# Nanobody replacements at the surface of a SET domain methyltransferase

A glutamate, set among other acidic side chains on a helix, is the most distinctive residue of this site on a SET domain-containing protein-lysine N-methyltransferase. All structures and binding outcomes described here come from computational prediction, not measurement.

Target sequence: MGFHWISSKTETRESSISGKGLFAVENIKKDELMVVFGGYVMSVGEWRALPDDVREEVIQIHENFLIGAKKTEELGDGDYVNHSCNPNTGIKGQVVLVAMRDIEKDEEITFDYATVVSGIDFKMKCNCGSKNCRKIMTSDDWKKPELQKKYKGYFSYYLEEKMI

Starting nanobody: QVQLQESGGGLVQAGGSLRLSCAASGTNFDRLEIGWYRQAPGKERELVASITSGGKTDYADSVKGRFTISRDNAKNTVYLQMNSLKPEDTAVYYCAVFFGRWYDDDNTYKYWGQGTQVTVSS

Predicted starting complex, target first:
């Protein structure tokens, strides 16, 4: 139940990053399609009016628009892709996560939320545990030159346009 | 919409134990950061223990080694096991929750329970 498509090579488990997460149940090759985000497209204003638990789970696809569930009961297993400062997936287009490298069985599937978030009042504590953890992730993180280099080709398209 | 219900308080002799529970409803419990606070008469509320959505715990110095916070996501419940209780632990204990993934700058717990009284007699 939920709006997202998720690869059959994954399953939801308890996560040490946050709540539940998506995990590999077998080895995954670089470039494999992992998640297609779905749901209602909504304005930033509509997003701000969402219940707290729902608001946390939507994905920004444009400076003015987000996609996801509007109600708690619409949340599903695919809504649990966690942030990591050392992720194994990245964005293609606006709504697709692909493996950025080979992923081993039992790894948690993660992406860096900096590849989608910009221009909204947003800060997030990060408990990903990676060596290079930024501790606090903000809507300005995409502007950091080291992240632009690290995630070249894996940002949401609307952000790639802004980097020129 | 978030509702928190504490239970398990009461009267106990010094050196005794109590276990507090906080049941949450109306939200996705797995994403919550949860804290136990206490407030003695005439004192400000103080953070006693906290647990992140990933299970990482933290404690006030005054309770380290005596209190243990834990969570059971299947039951939407957080526990505070209180051992070796002292009269100075006497207070109303509150659970509070915070959505930590998309916080604004105030970084404060948004939702609070009604509290449960703990009284430790000497």
């Amino acid at each position: 139940m939920g709006f997202h498509w998720i690869s059959s090579k994954t399953e939801t488990r308890e996560s040490s990053i946050s709540g539940k997460g998506l995990f590999a149940v077998e080895n995954i090759k670089k470039d494999e399609l992992m998640v297609v985000f779905g749901g209602y497209v909504m304005s930033v204003g509509e997003w701000r009016a969402l219940p707290d638990d729902v608001r946390e789970e939507v994905i920004q696809i444009h400076e003015n628009f987000l996609i996801g569930a509007k109600k708690t009961e619409e949340l599903g297993d695919g809504d649990y892709v966690n942030h990591s400062c050392n992720p194994n997936t990245g964005i293609k287009g606006q709504v697709v996560l692909v493996a950025m490298r080979d992923i081993e069985k039992d790894e948690e599937i993660t992406f860096d939320y900096a590849t989608v978030v910009s221009g909204i009042d947003f800060k997030m504590k990060c408990n990903c545990g990676s060596k290079n953890c930024r501790k606090i992730m903000t809507s300005d993180d995409w502007k950091k030159p080291e992240l632009q280099k690290k995630y070249k080709g894996y940002f949401s398209y609307y952000l790639e346009e802004k980097m020129i | 919409q978030v509702q928190l219900q504490e239970s398990g308080g009461g009267l106990v002799q010094a050196g005794g134990s109590l276990r507090l529970s906080c049941a949450a409803s109306g939200t996705n419990f797995d994403r919550l950061e949860i804290g136990w606070y206490r407030q003695a008469p005439g004192k400000e509320r103080e953070l006693v223990a906290s647990i992140t959505s990933g299970g990482k715990t933290d404690y006030a110095d005054s309770v380290k080694g005596r209190f243990t916070i834990s969570r059971d996501n299947a039951k939407n419940t957080v526990y505070l096991q209180m051992n070796s209780l002292k009269p100075e632990d006497t207070a109303v204990y509150y659970c509070a929750v915070f959505f930590g993934r998309w916080y604004d700058d105030d970084n404060t717990y948004k939702y609070w329970g009604q509290g449960t009284q703990v009284t430790v007699s000497s």

Numbering is sequential along each chain rather than by an antibody scheme. The glutamate is target Glu57, and the site also takes in the Ser15–Gly19 loop, Tyr80 and the Lys123–Lys125 strand. Each mutant is compared with the parent, the best design so far.

## 1. Arg31→Ile and Asp105→Phe

Binder Arg31, in CDR1, forms a salt bridge with target Glu57 and hydrogen bonds with Ser18 and Asn82. In CDR3, Asp105 pairs with target Lys123. The prediction is that these replacements weaken binding, so the parent stays. The mutant has no reliable pose, plausibly because hydrophobic side chains cannot maintain either charge pair.

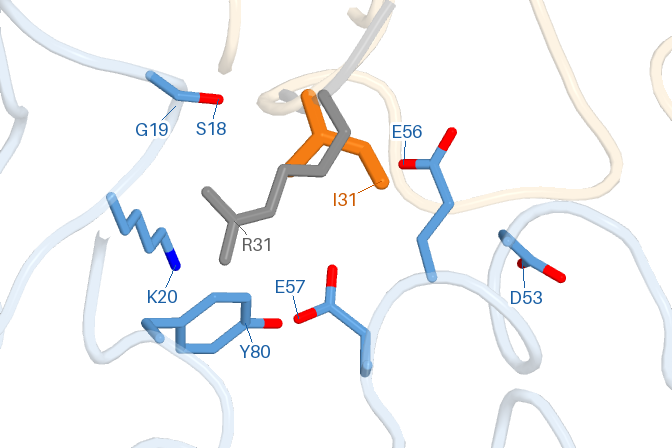
Arg31→Ile overlaid on the parent's pose, with the old side chain gray, the new one orange, and target residues including Ser18 and Glu57 blue. These views use one predicted model apiece and draw its polar contacts as dashes; a bond that most other predictions lack is treated as absent in the text.

## 2. Gly54→Asn and Phe98→Arg

Binder Gly54, in CDR2, only grazes the target's Ser15–Gly19 loop, and Phe98, in CDR3, has no stable contact. Predicted binding strength is higher, and this mutant becomes the parent. Asn54 hydrogen-bonds to the backbone of target Ser16 and rests against Ser16 and Ile17, while Arg98 lies near the like-charged target Lys125. The amide's fit to the loop is the likelier benefit, though neither replacement is tested alone.

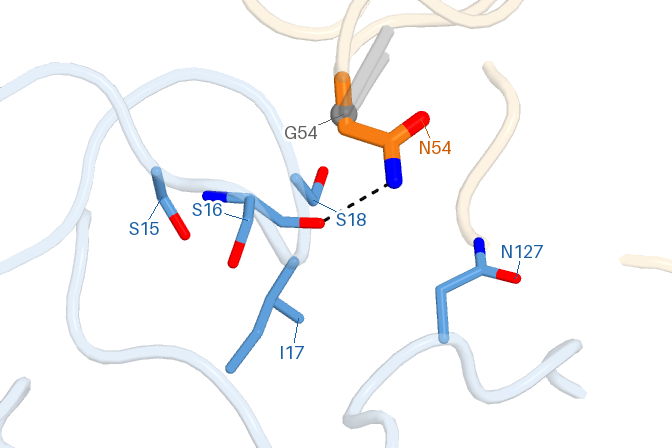
Gly54→Asn beside target Ser16, Ile17 and Ser18.

## 3. Asp30→Val

Binder Asp30, in CDR1, lies against target Lys20 and forms a salt bridge with it. Modelled affinity goes up, and Val30 is carried forward. Valine packs against target Gly19, Lys20 and Tyr80, while binder Asn28 gains hydrogen bonds to target Glu57 and Tyr80. A compact nonpolar group apparently seats CDR1 well enough to outweigh the lost salt bridge.

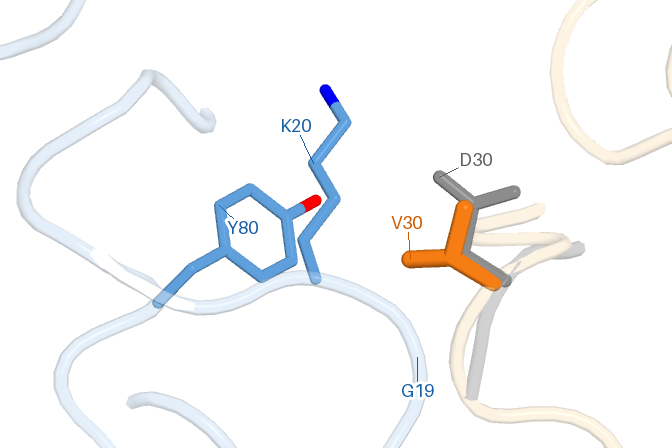
Asp30→Val among target Gly19, Lys20 and Tyr80.

## 4. Lys56→Arg

Binder Lys56, in CDR2, has no lasting target contact. Incorporating arginine is expected to leave affinity about the same, and the parent stays. Arg56 is equally unengaged, which probably explains the result. Binder Trp102 loses a hydrogen bond to the backbone of target Glu56 without evident cost.

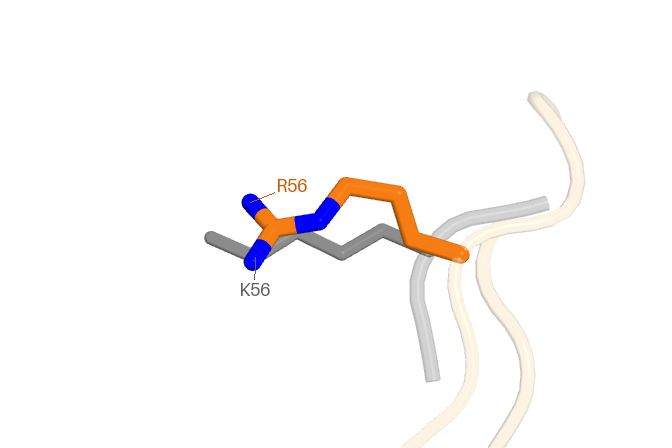
Lys56→Arg, with no target residue close enough to draw.

## 5. Glu33→Asp and Trp102→Glu

Binder Glu33, in CDR1, makes no persistent contact, whereas Trp102, in CDR3, lies against target Glu56 and Phe122 and hydrogen-bonds to the Glu56 backbone. The forecast is stronger binding, and both replacements enter the parent. The new residues only brush target Lys125, but binder Arg101 gains a salt bridge with target Glu56 and packing against Ser18. The benefit may be indirect, through a better seated Arg101, and cannot be assigned to either replacement.

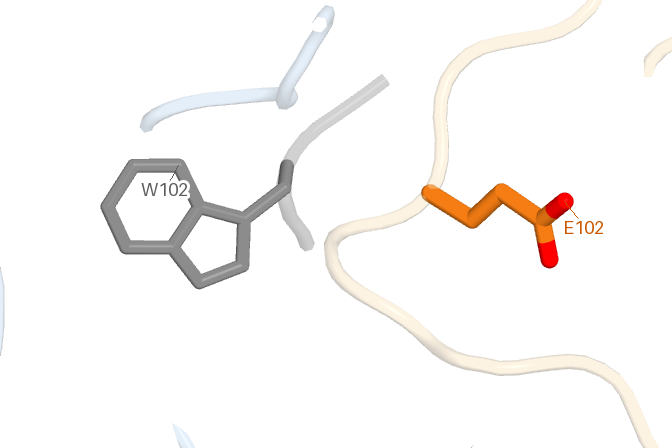
Trp102→Glu, with the previous binder overlaid on the new pose and no target residue close enough to draw.

## 6. Val30→Met and Gly100→Leu

Binder Val30 sits against target Gly19, Lys20 and Tyr80, and Gly100, in CDR3, skims target Lys125. Computed binding strength is far below that of the parent, which is retained. No dependable pose emerges. Methionine may crowd the valine's niche, or leucine may disturb a loop shape that needs glycine.

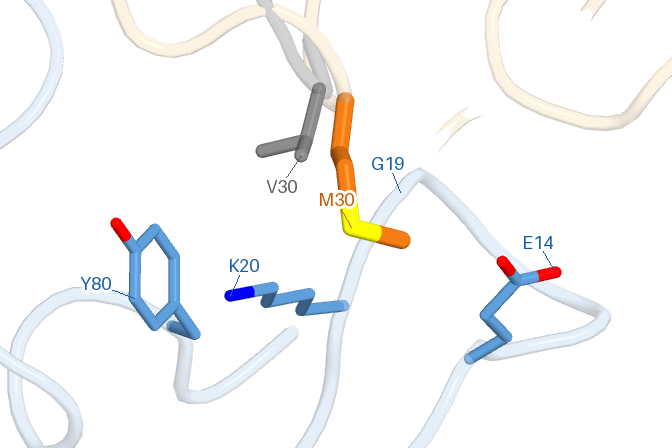
Val30→Met near target Glu14, Gly19, Lys20 and Tyr80.

## 7. Thr27→Phe and Arg101→Gln

Binder Thr27, in CDR1, makes glancing contact with target Asp53 and Thr72. Arg101, in CDR3, forms salt bridges with target Glu56 and Glu57 and hydrogen-bonds to Tyr113. Predicted affinity falls, and the mutant is set aside. Phe27 remains peripheral. Gln101 keeps its packing against target Ser18 and Met124 and its backbone bond with Lys125, but loses both salt bridges and the Tyr113 bond. That loss probably outweighs a new pairing of binder Asp33 with target Lys125.

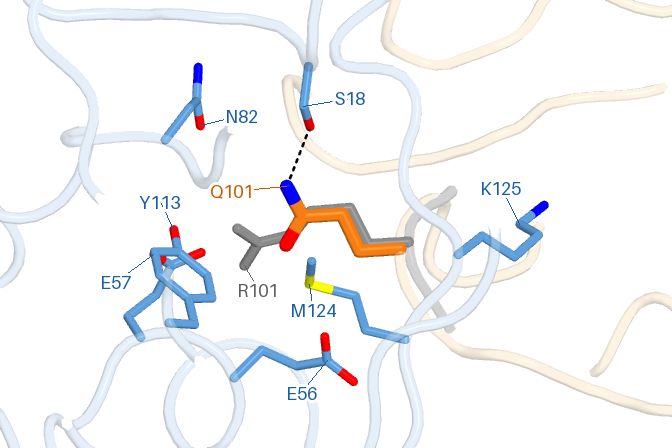
Arg101→Gln near target Glu56, Glu57, Tyr113 and Met124.

## 8. Tyr111→His

Binder Tyr111, in CDR3, hydrogen-bonds to target Asp52. Introducing histidine is predicted to make little difference to affinity, so tyrosine stays. His111 makes no consistent contact, suggesting that this hydrogen bond contributes little.

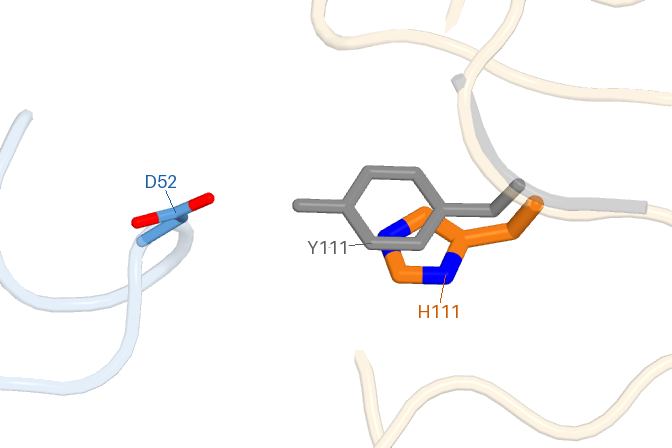
Tyr111→His beside target Asp52.

## 9. Asn28→Lys and Arg101→Leu

Binder Asn28, in CDR1, hydrogen-bonds to target Glu57 and Tyr80, while Arg101 engages target Glu56, Glu57 and Tyr113. The expectation is that binding weakens greatly, and the parent stands. Lys28 keeps a backbone bond to target Asp53 but loses both other hydrogen bonds, and Leu101 merely packs against target Glu56 and Met124. Binder Arg31 also loses bonds to the backbones of target Ser18 and Asp79. Removing two partners of Glu57 at once likely undermines the polar network.

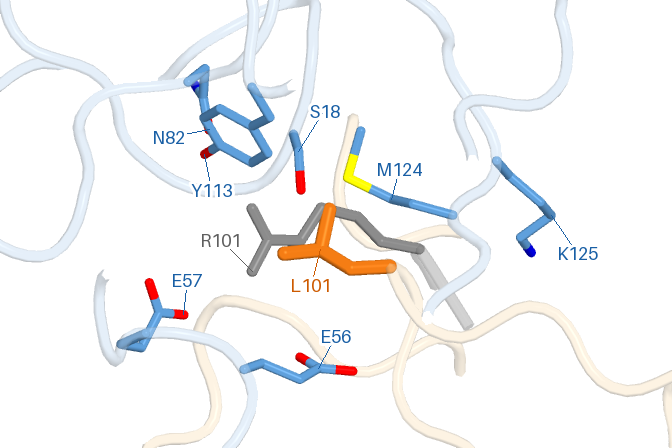
Arg101→Leu near target Glu56, Glu57, Tyr113 and Met124.

## 10. Thr27→Arg and Gly100→Lys

Binder Thr27 lightly contacts target Asp53 and Thr72, as Gly100 does target Lys125. Modelled binding is much weaker than for the parent, which is kept. The mutant cannot be placed with confidence. A second poor result on replacing Gly100 hints that the loop needs glycine, although each case includes another replacement.

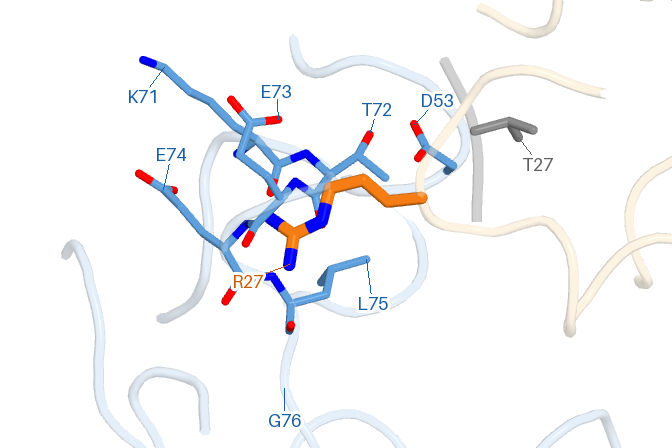
Thr27→Arg overlaid on the parent's pose, near target Asp53, Thr72 and Leu75.

## 11. Arg31→Tyr

Binder Arg31 pairs with target Glu57, lies against Tyr80, and hydrogen-bonds to Ser18, Asn82 and the Asp79 backbone. Computed affinity drops sharply, so arginine stays. No convincing pose remains, and here a single replacement is responsible. Like isoleucine, tyrosine lacks the charge and multiple hydrogen-bond donors that this pocket seems to require.

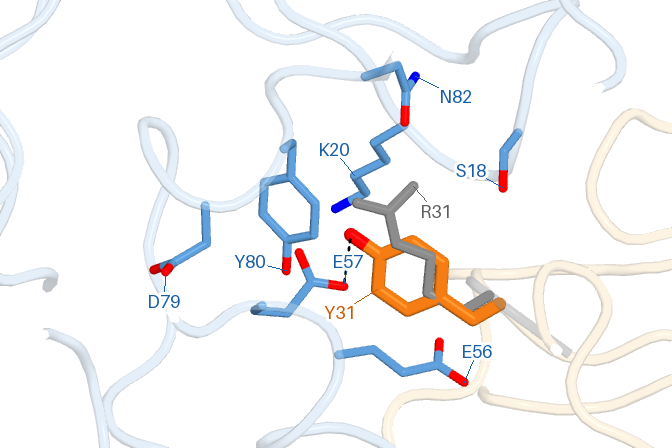
Arg31→Tyr among target Ser18, Glu57, Asp79, Tyr80 and Asn82.

## 12. Asp33→Asn and Tyr111→Arg

Binder Asp33 grazes target Lys125, and Tyr111 bonds to target Asp52. Incorporating both replacements is expected to reduce affinity greatly, and neither is kept. The pose becomes uncertain. The old contacts do not explain so large an effect, particularly as histidine is tolerated at position 111.

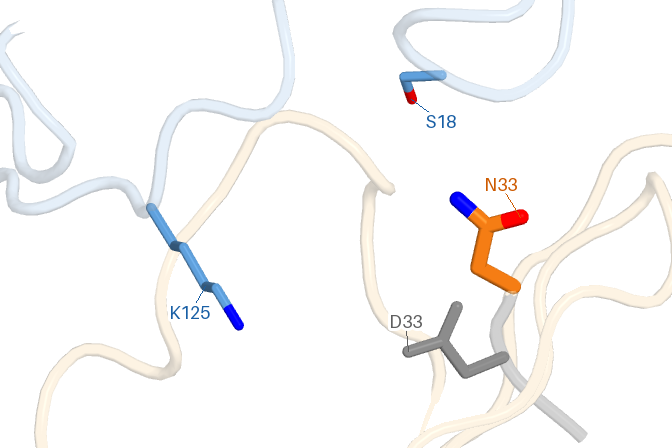
Asp33→Asn near target Ser18 and Lys125.

## 13. Ser53→Arg and Arg101→Lys

Binder Ser53, in CDR2, shares a backbone hydrogen bond with target Gly19, and Arg101 pairs with target Glu56 and Glu57. The prediction is that binding weakens, leaving the parent in place. Arg53 bonds to target Ser18 but loses the Gly19 backbone bond. Lys101 still engages target Glu57 and Tyr113, but loses the Glu56 salt bridge and the Lys125 backbone bond. Either replacement could be responsible, and lysine may simply span fewer partners than arginine.

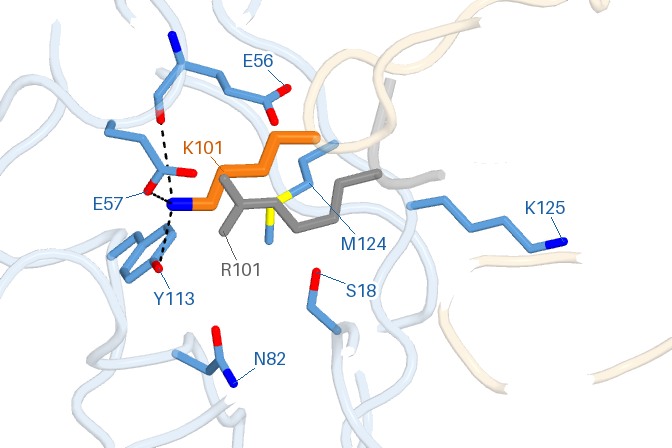
Arg101→Lys near target Glu56, Glu57, Tyr113 and Lys125.

## 14. Glu102→Arg

Binder Glu102 has only marginal contact with target Lys125. Predicted binding strength is roughly level with the parent, so glutamate stays. Arg102 forms a salt bridge with target Asp52 but approaches the like-charged Arg55, and the two effects may cancel.

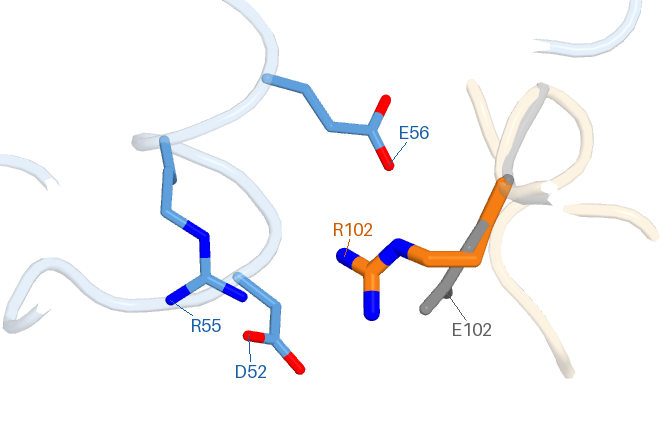
Glu102→Arg near target Asp52, Arg55 and Glu56.

## 15. Val30→Asp and Tyr103→Phe

Binder Val30 contacts target Gly19, Lys20 and Tyr80, while Tyr103, in CDR3, lies across target Lys123, Lys125 and Ile136. Modelled affinity declines, and the parent is retained. Phe103 preserves the tyrosine's packing. Asp30 regains its salt bridge with target Lys20 but loses Tyr80, and binder Asn28 loses its bonds to target Glu57 and Tyr80. This mirrors mutant 3, making Asp30 the likelier cause.

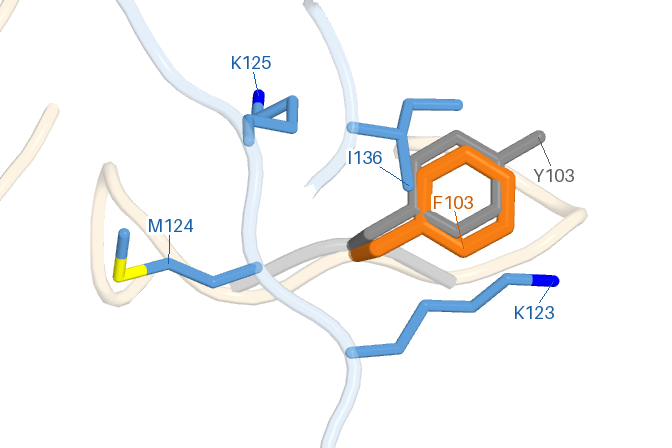
Tyr103→Phe against target Lys123, Met124, Lys125 and Ile136.

## What the predictions favor

The best design is mutant 5, carrying Asp30→Val, Glu33→Asp, Gly54→Asn, Phe98→Arg and Trp102→Glu. It is predicted to bind far better than the starting nanobody, with moderate confidence in its interface.

Final nanobody: QVQLQESGGGLVQAGGSLRLSCAASGTNFVRLDIGWYRQAPGKERELVASITSNGKTDYADSVKGRFTISRDNAKNTVYLQMNSLKPEDTAVYYCAVRFGREYDDDNTYKYWGQGTQVTVSS

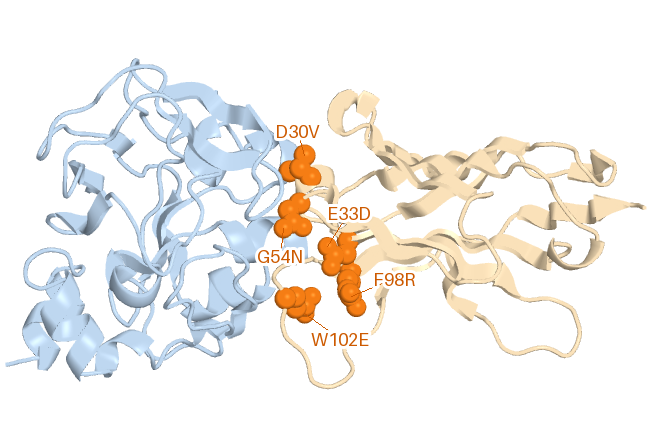
The final complex, with the target pale blue, the binder pale orange and side chains that differ from the start as orange spheres.

The predictions favor a polar network around target Glu57, supplied by binder Arg31, Arg101 and Asn28. The evidence is clearest for Arg31, since the other two are replaced only in double mutants. Beside this network, they favor compact, nonpolar valine at binder position 30, against target Tyr80. The best design also places Ser53 and Asn54 along the backbone of the target's Ser16–Gly19 loop, and an aromatic ring at position 103 over the target's Lys123–Lys125 strand.

Binder positions 56, 102 and 111 tolerate the single replacements tried, and an added salt bridge need not help. The predictions argue against uncharged residues at binder positions 31 and 101, aspartate at 30 and, more tentatively, large side chains in place of Gly100.